# Fitting a nanobody to holo-[acyl-carrier-protein] synthase

This site on bacterial holo-[acyl-carrier-protein] synthase mixes oily isoleucines and phenylalanines with charged side chains, mostly positive. A binder must cover the former without stripping water from the latter and leaving them unpaired.

Target sequence: MVGIDIVDIARISGILERHGERFLGKVFTPREIDYARGRKKSMEQSLAGRFAAKEAFMKASGRRLAFTDIEVLSQAGRPFIMFRGNRYDEVSISHEKSYAVSVVIRKDVKKGDI

Starting nanobody: QVQLVETGGGLVQAGGSLRLSCAASGNIDSIFIMGWFRQAPGKQRELVAAIDIVERGHYADSVKGRFTISRDNTKGSVYLQMNSLKPEDTAVYYCAADDDIYSGEDFKYWGRGTQVTVSS

The two are predicted to dock like this:
């Protein structure tokens, strides 16, 4: 199953201005927040990419999931997702000017994975 | 607490338009999402439109292309522009808000509703 999502980075920036830590805690895990705050370019860009990856993962899963159950991490510059103790490496995130986009592939087997 | 007040309801002929407004007061900084529901006599209340955390609009199939939800960036106000109205759109319309990023159709705060009547 393939999921894709695109996010306007300025919307993430606006939410951070209005809600700050409440927004971060509702969407991101502590590790994701720490990682984003350590980035040099822009924290908002990193957060937008991870938001898009979580949405893409939900779309690839065919159901809504809790945002904090989907953890988007990076290893050697490559994103991956941790969800319920499983690792998913078929994740890509890109940024262009004002937008972040993510594609996620889940190789879900038939009904048995449900 | 958050209190929601709807305005803009009324009587309109089929094919006409109305714009509903919802003003929020109280602890409005706590609100993440807002939406509009409706309930016709003898029917269950149904979601009409909602704005998610990234301000994307989501619509019931019955209103797609005719209704537009929008939000005021500076206030927690939400609006519903209703075009090409049909008699089956006749209902009490409720503004709703929630302090979580996802609530499905189980919002925490509700307005008292405003009547919309579409005549033939």
């Amino acid at each position: 199953m393939v999921g894709i999502d695109i996010v306007d980075i300025a919307r993430i920036s606006g939410i951070l201005e209005r809600h700050g830590e409440r927004f971060l805690g509702k969407v991101f895990t502590p590790r994701e927040i720490d990682y984003a705050r350590g980035r040099k370019k822009s924290m908002e860009q990193s957060l937008a990419g991870r938001f898009a990856a979580k949405e893409a993962f939900m779309k690839a899963s065919g159901r809504r999931l809790a945002f904090t159950d989907i953890e988007v991490l990076s290893q050697a510059g490559r994103p991956f997702i941790m969800f319920r103790g499983n690792r998913y490496d078929e994740v890509s995130i890109s940024h262009e000017k004002s937008y972040a986009v993510s594609v996620v592939i889940r190789k879900d087997v038939k009904k048995g994975d449900i | 607490q958050v209190q929601l007040v709807e305005t803009g309801g009324g009587l309109v002929q089929a094919g006409g338009s109305l714009r509903l407004s919802c003003a929020a007061s109280g602890n409005i900084d706590s609100i993440f999402i807002m939406g509009w529901f409706r309930q016709a006599p003898g029917k269950q209340r149904e979601l009409v439109a909602a704005i998610d955390i990234v301000e994307r609009g989501h619509y019931a199939d019955s209103v797609k292309g005719r209704f537009t939800i929008s939000r005021d960036n500076t206030k927690g106000s939400v609006y519903l522009q209703m075009n090409s109205l049909k008699p089956e759109d006749t209902a009490v319309y409720y503004c709703a808000a929630d302090d979580d990023i996802y609530s499905g159709e189980d919002f925490k705060y509700w307005g008292r509703g405003t009547q919309v009547t579409v005549s033939s």

All structures and binding outcomes here are computed rather than measured. Numbering is sequential along each chain, not by an antibody scheme. Every swap alters the binder's parent sequence, the best so far, which only an improvement replaces.

## Design 1

Q: Is the Phe32→His, Ile53→Met, Arg56→Met variant a weaker or stronger predicted partner?

A: Weaker, it appears. In the parent, Phe32 (CDR1) and Ile53 (CDR2) both touch target Phe23, while Arg56 pairs with target Asp5. The variant cannot be placed reliably, and no single swap can be blamed.

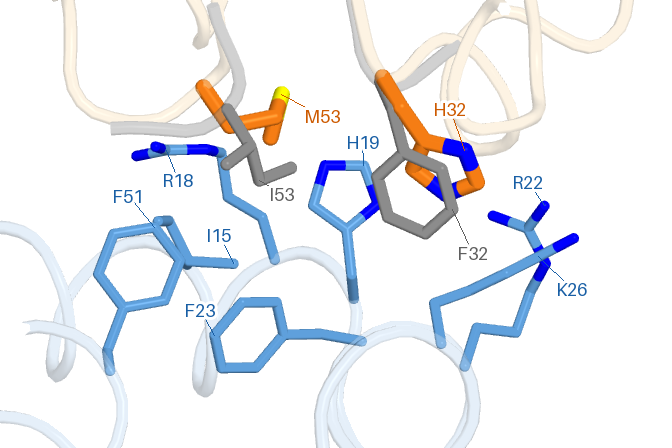
Phe32→His and Ile53→Met overlaid on the parent pose near target Phe23, with old side chains gray, new ones orange and target residues blue. Only one of the repeated predictions is pictured each time, with dashes for its possible hydrogen bonds; the text goes by what most predictions agree on, which may be fewer bonds.

## Design 2

Q: Good or bad for predicted binding: Phe32→Leu?

A: Bad. The ring lies against target His19, Arg22, Phe23 and Lys26. Leucine gives no dependable pose, suggesting that a smaller hydrophobic group cannot replace a broad aromatic face.

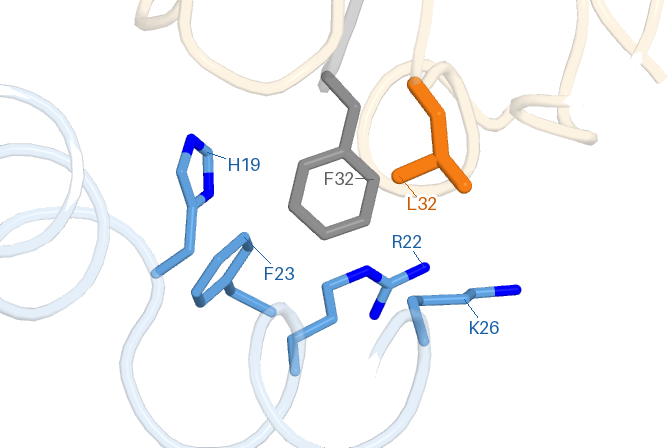
Phe32→Leu beside target His19, Arg22, Phe23 and Lys26.

## Design 3

Q: Is the Ser30→Ala, Arg56→Val variant predicted to bind worse than the parent sequence?

A: No, it is about equivalent, and is not kept. Position 30 loses its backbone hydrogen bond to target Arg22. Valine gives up bonds to target Asp5 and Ile6, resting against target Glu55 instead. New packing elsewhere, including binder Val54 against target Ile12 and Phe23, may compensate.

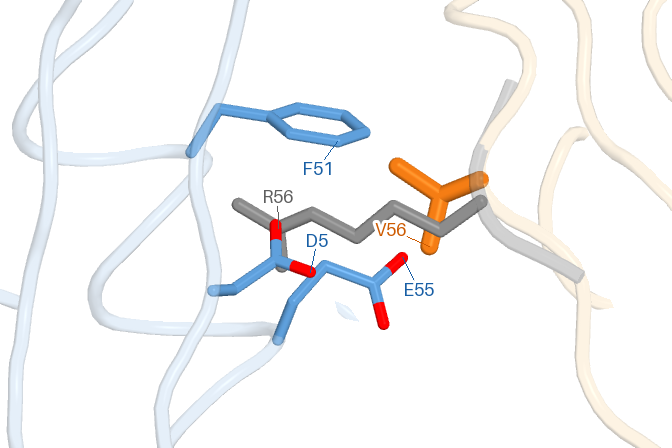
Arg56→Val near target Asp5 and Glu55, with the parent overlaid on the new pose.

## Design 4

Q: Does predicted binding rise after Asp52→Asn?

A: Yes, it rises sharply, and the swap is kept. This CDR2 aspartate has no lasting contact, and asparagine only grazes target Glu55, Arg64 and Phe67. Such light contacts explain little, but removing a negative charge near target Glu55 may relieve repulsion.

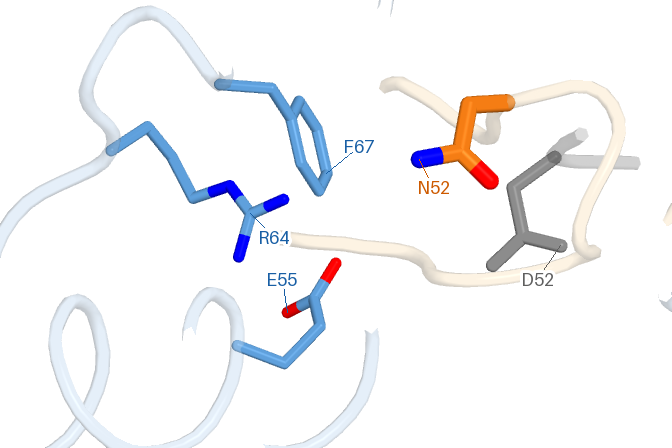
Asp52→Asn near target Glu55, Arg64 and Phe67.

## Design 5

Q: Are Val54→Met, Asp98→Ser and Ile101→Met together predicted to be beneficial, detrimental or neutral?

A: Beneficial, and all three carry forward. Met54 keeps valine's contacts with target Ile15, Phe23 and Phe51, adds Ile12, and trades a backbone hydrogen bond to Arg11 for packing. Its flexible length plausibly fills this oily patch better, though its contribution is not isolated. In CDR3, Met101 retains target Lys26, Val27 and Phe67, while position 98 stays unengaged.

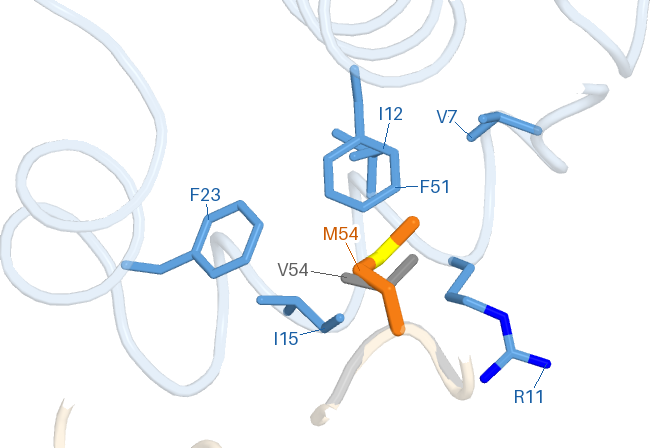
Val54→Met among target Ile12, Ile15, Phe23 and Phe51.

## Design 6

Q: Does predicted binding drop with Met54→Val and Met101→Ile?

A: Yes, it drops steeply, leaving no trustworthy pose. Ser98 remains, so the preceding gain probably depends on hydrophobic packing by one or both methionines.

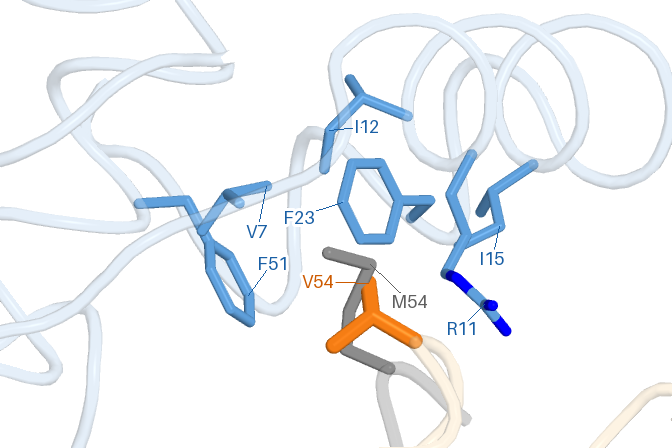
Met54→Val among target Ile12, Ile15, Phe23 and Phe51.

## Design 7

Q: Is the Ser30→Asn, Asn52→Arg variant a weaker or stronger predicted partner?

A: Much weaker, it appears. In the parent, Ser30 brushes target Arg22, and Asn52 brushes target Arg64 and Phe67. A bulky cation near Arg64 could crowd and repel it, but the pose is uncertain and either swap could matter.

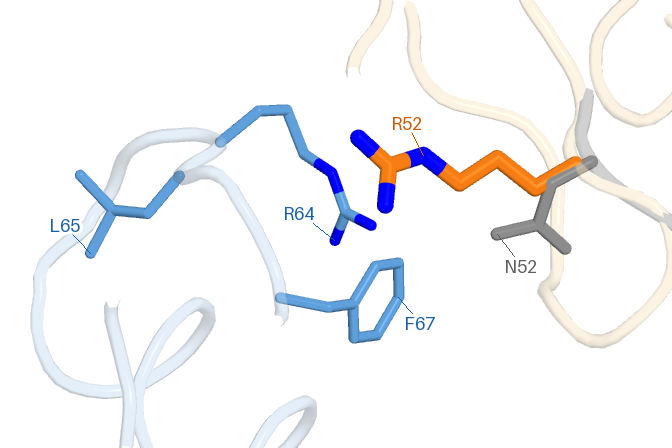
Asn52→Arg overlaid on the parent pose near target Arg64 and Phe67.

## Design 8

Q: Good or bad for predicted binding: Lys108→Asp?

A: Neither, so the parent stays. Neither residue makes steady target contact. Binder Asp99 gains a salt bridge to target Lys26, and binder Met101 gains packing, without evident benefit.

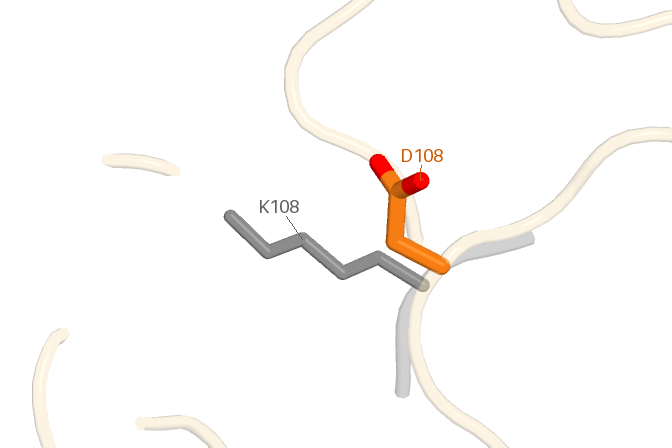
Lys108→Asp, with no target residue near enough to draw.

## Design 9

Q: Is the Asp29→Glu variant predicted to bind worse than the parent sequence?

A: No, it is roughly equivalent, and Asp29 stays. The longer acid preserves the salt bridge to target Arg18 but loses a backbone hydrogen bond to His19, apparently at little cost.

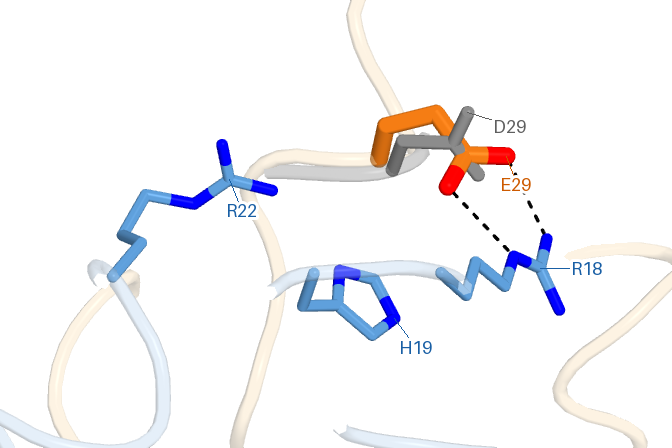
Asp29→Glu beside target Arg18 and His19.

## Design 10

Q: Does predicted binding rise after Asp29→Tyr and Ile53→Leu?

A: No, it falls. Tyrosine replaces the salt bridge to target Arg18 with packing. Leucine, branched differently from isoleucine, keeps target Ile15 and His19 but misses Phe23. Either loss could be responsible.

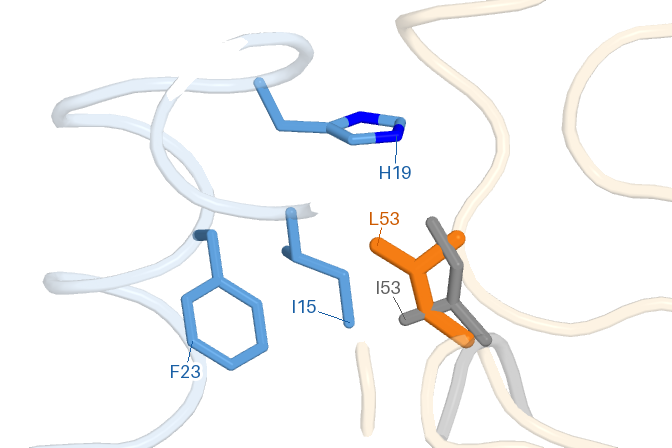
Ile53→Leu beside target Ile15, His19 and Phe23.

## Design 11

Q: Which prediction fits Phe32→Leu with Asp99→Asn: beneficial, detrimental or neutral?

A: Detrimental. Leucine loses target Arg22 and Phe23, while position 99 skims target Lys26 either way. Given Design 2, the missing ring is the likelier cause.

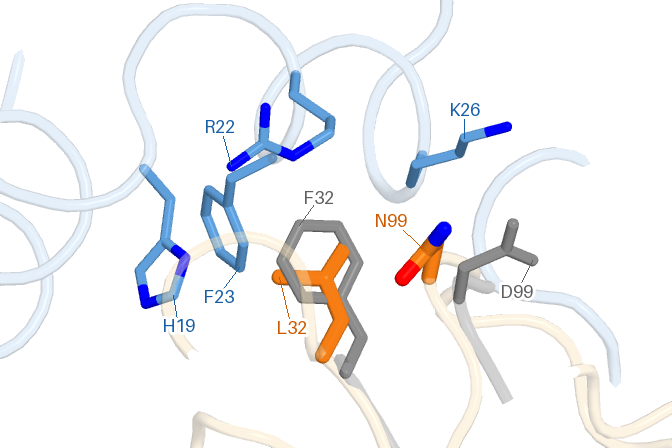
Phe32→Leu and Asp99→Asn near target Arg22, Phe23 and Lys26.

## Design 12

Q: Does predicted binding drop with Asp100→Ile and Tyr102→His?

A: Yes, it drops greatly. Tyr102 covers the target loop at Arg64, Leu65 and Ala66, whereas the smaller histidine reaches only Ala66. Position 100 still grazes target Lys26 but loses its complementary charge, so both swaps may contribute.

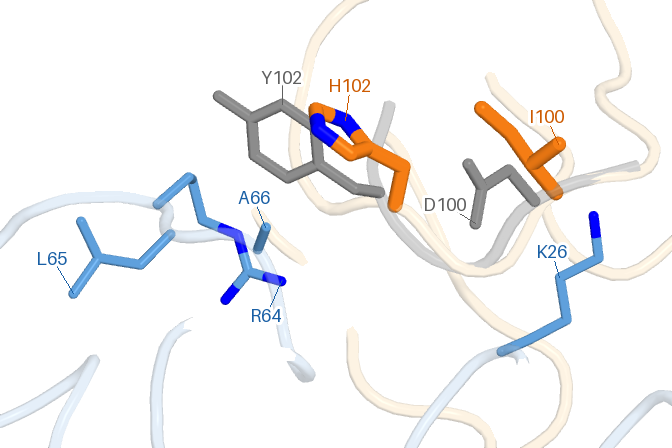
Tyr102→His and Asp100→Ile near target Lys26, Arg64, Leu65 and Ala66.

## Design 13

Q: Is the Asp29→Glu, Ile53→Asp, Arg56→Phe variant a weaker or stronger predicted partner?

A: Far weaker, it appears, with no reliable pose. Glu29 is tolerated alone, so suspicion falls on placing a charge against target Ile15 and Phe23, or on substituting a rigid ring for the arginine paired with target Asp5.

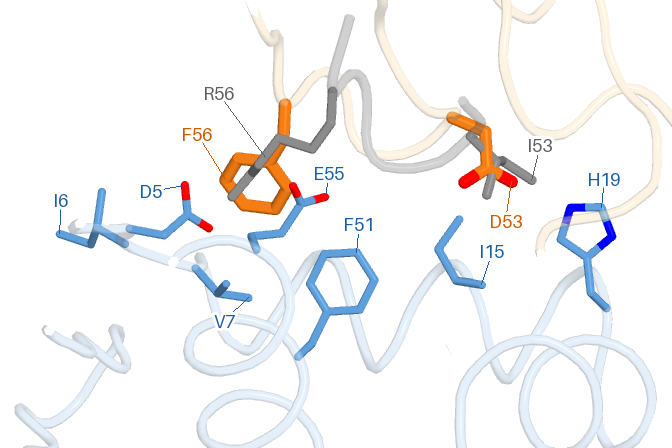
Arg56→Phe and Ile53→Asp near target Asp5, Ile15 and Phe51.

## Design 14

Q: Good or bad for predicted binding: Phe32→Leu alone, in the current parent sequence?

A: Bad. Leucine retains target Lys26 but loses His19, Arg22 and Phe23, supporting the inference that this helical surface needs the ring's breadth.

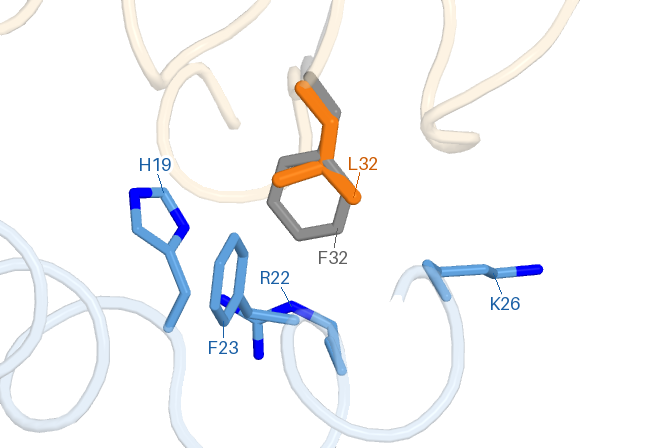
Phe32→Leu beside target His19, Arg22, Phe23 and Lys26.

## Design 15

Q: Is the Met54→Trp, Asp100→Gln variant predicted to bind worse than the parent sequence?

A: Yes, it is much worse, and its placement is unresolved. Tryptophan may be too bulky for methionine's niche among target Ile12, Ile15 and Phe51, although losing the charge near target Lys26 could also matter.

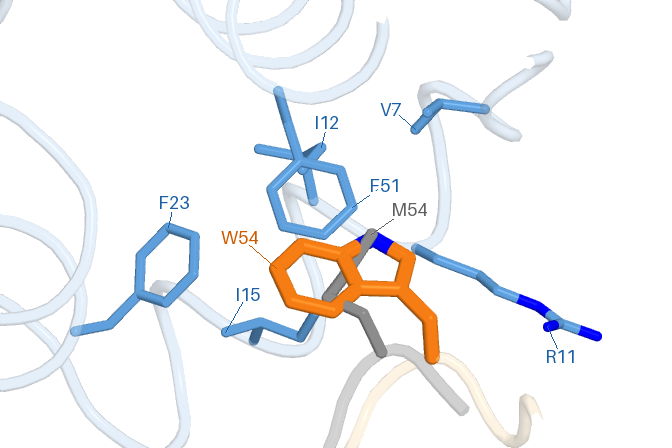
Met54→Trp among target Ile12, Ile15, Phe23 and Phe51.

## Design 16

Q: Does predicted binding rise after the binder swaps Ile33→Leu and Glu55→Phe?

A: Yes, it rises, and both are kept. A salt bridge to target Arg11 gives way to packing, which may suit it because aromatic faces attract arginine's flat, charged end. Position 33 has no steady target contact before or after, but an indirect effect remains possible.

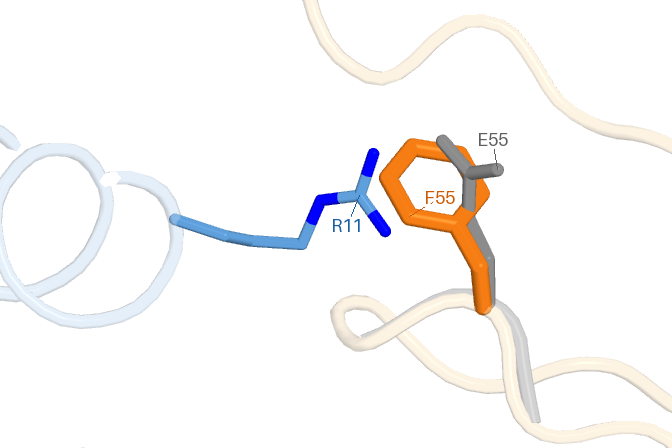
Binder Glu55→Phe beside target Arg11.

## Design 17

Q: Are Ile53→Val, Arg56→Gly and Asp99→Trp together predicted to be beneficial, detrimental or neutral?

A: Severely detrimental. Valine shortens a side chain touching target Ile15, His19 and Phe23, glycine removes the one bonding to target Asp5 and Ile6, and tryptophan adds bulk near target Lys26. No convincing pose emerges, and the effects cannot be separated.

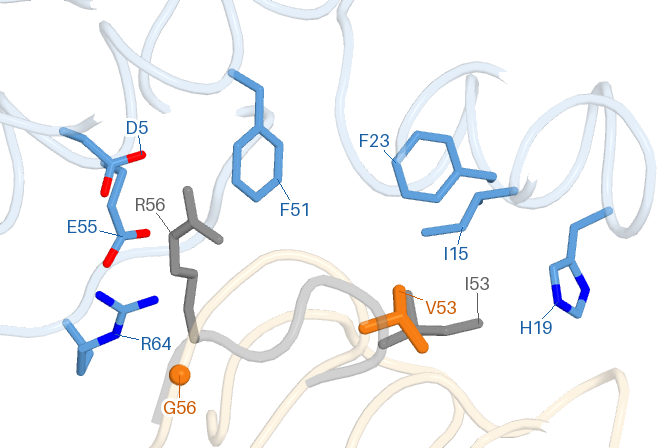
Arg56→Gly and Ile53→Val overlaid on the parent pose near target Asp5, Ile15 and Phe23.

## Design 18

Q: Does predicted binding drop with Ile53→Asp alone?

A: Yes, it drops heavily, with no settled pose. Isoleucine nestles against target Ile15, His19 and Phe23, a largely nonpolar patch where burying a carboxylate is probably costly.

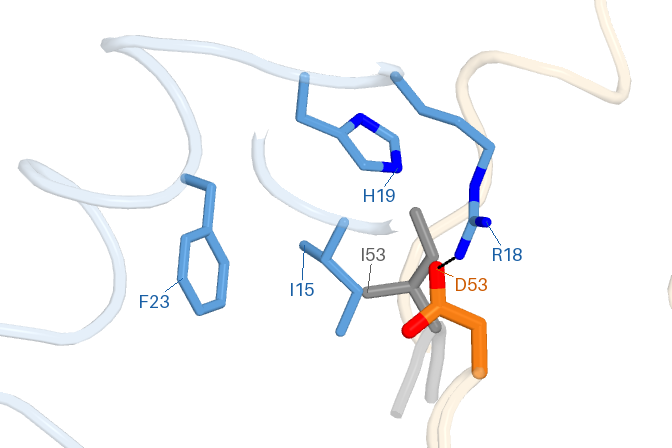
Ile53→Asp beside target Ile15, His19 and Phe23.

## What this target wants

Design 16 is the overall best, predicted to bind far better than the start, with a confidently modelled interface. It carries Ile33→Leu, Asp52→Asn, Val54→Met, Glu55→Phe, Asp98→Ser and Ile101→Met.

Final sequence: QVQLVETGGGLVQAGGSLRLSCAASGNIDSIFLMGWFRQAPGKQRELVAAINIMFRGHYADSVKGRFTISRDNTKGSVYLQMNSLKPEDTAVYYCAASDDMYSGEDFKYWGRGTQVTVSS

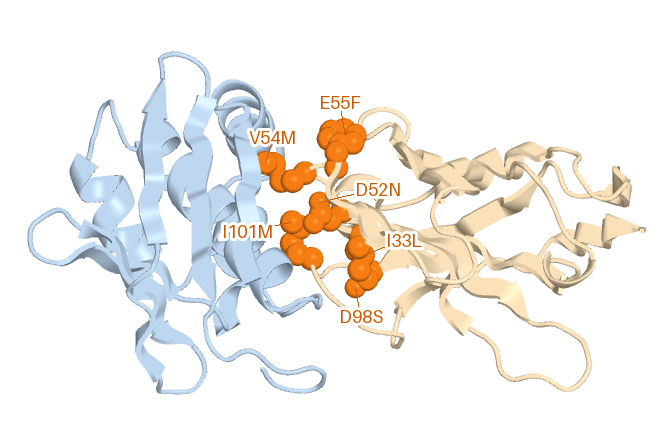
The final complex, with the target pale blue, the binder pale orange and changed side chains as orange spheres.

The predictions favor a hydrophobic center around target Phe23, built from the binder's aromatic Phe32, branched Ile53 and flexible methionines at 54 and 101. Neutral Asn52 in place of an acid is the clearest single gain.

Around that center, the favored binder sets Phe55 against target Arg11 and Tyr102 against the target's Arg64 loop, though neither is tested alone. Either acid at binder position 29 can pair with target Arg18. Binder Arg56 pairs with target Asp5, but is replaceable in one early design.

The predictions argue most directly against leucine at binder position 32 and aspartate at 52 or 53. Combined swaps also caution against arginine at 52, tryptophan at 54 and a smaller ring at 102.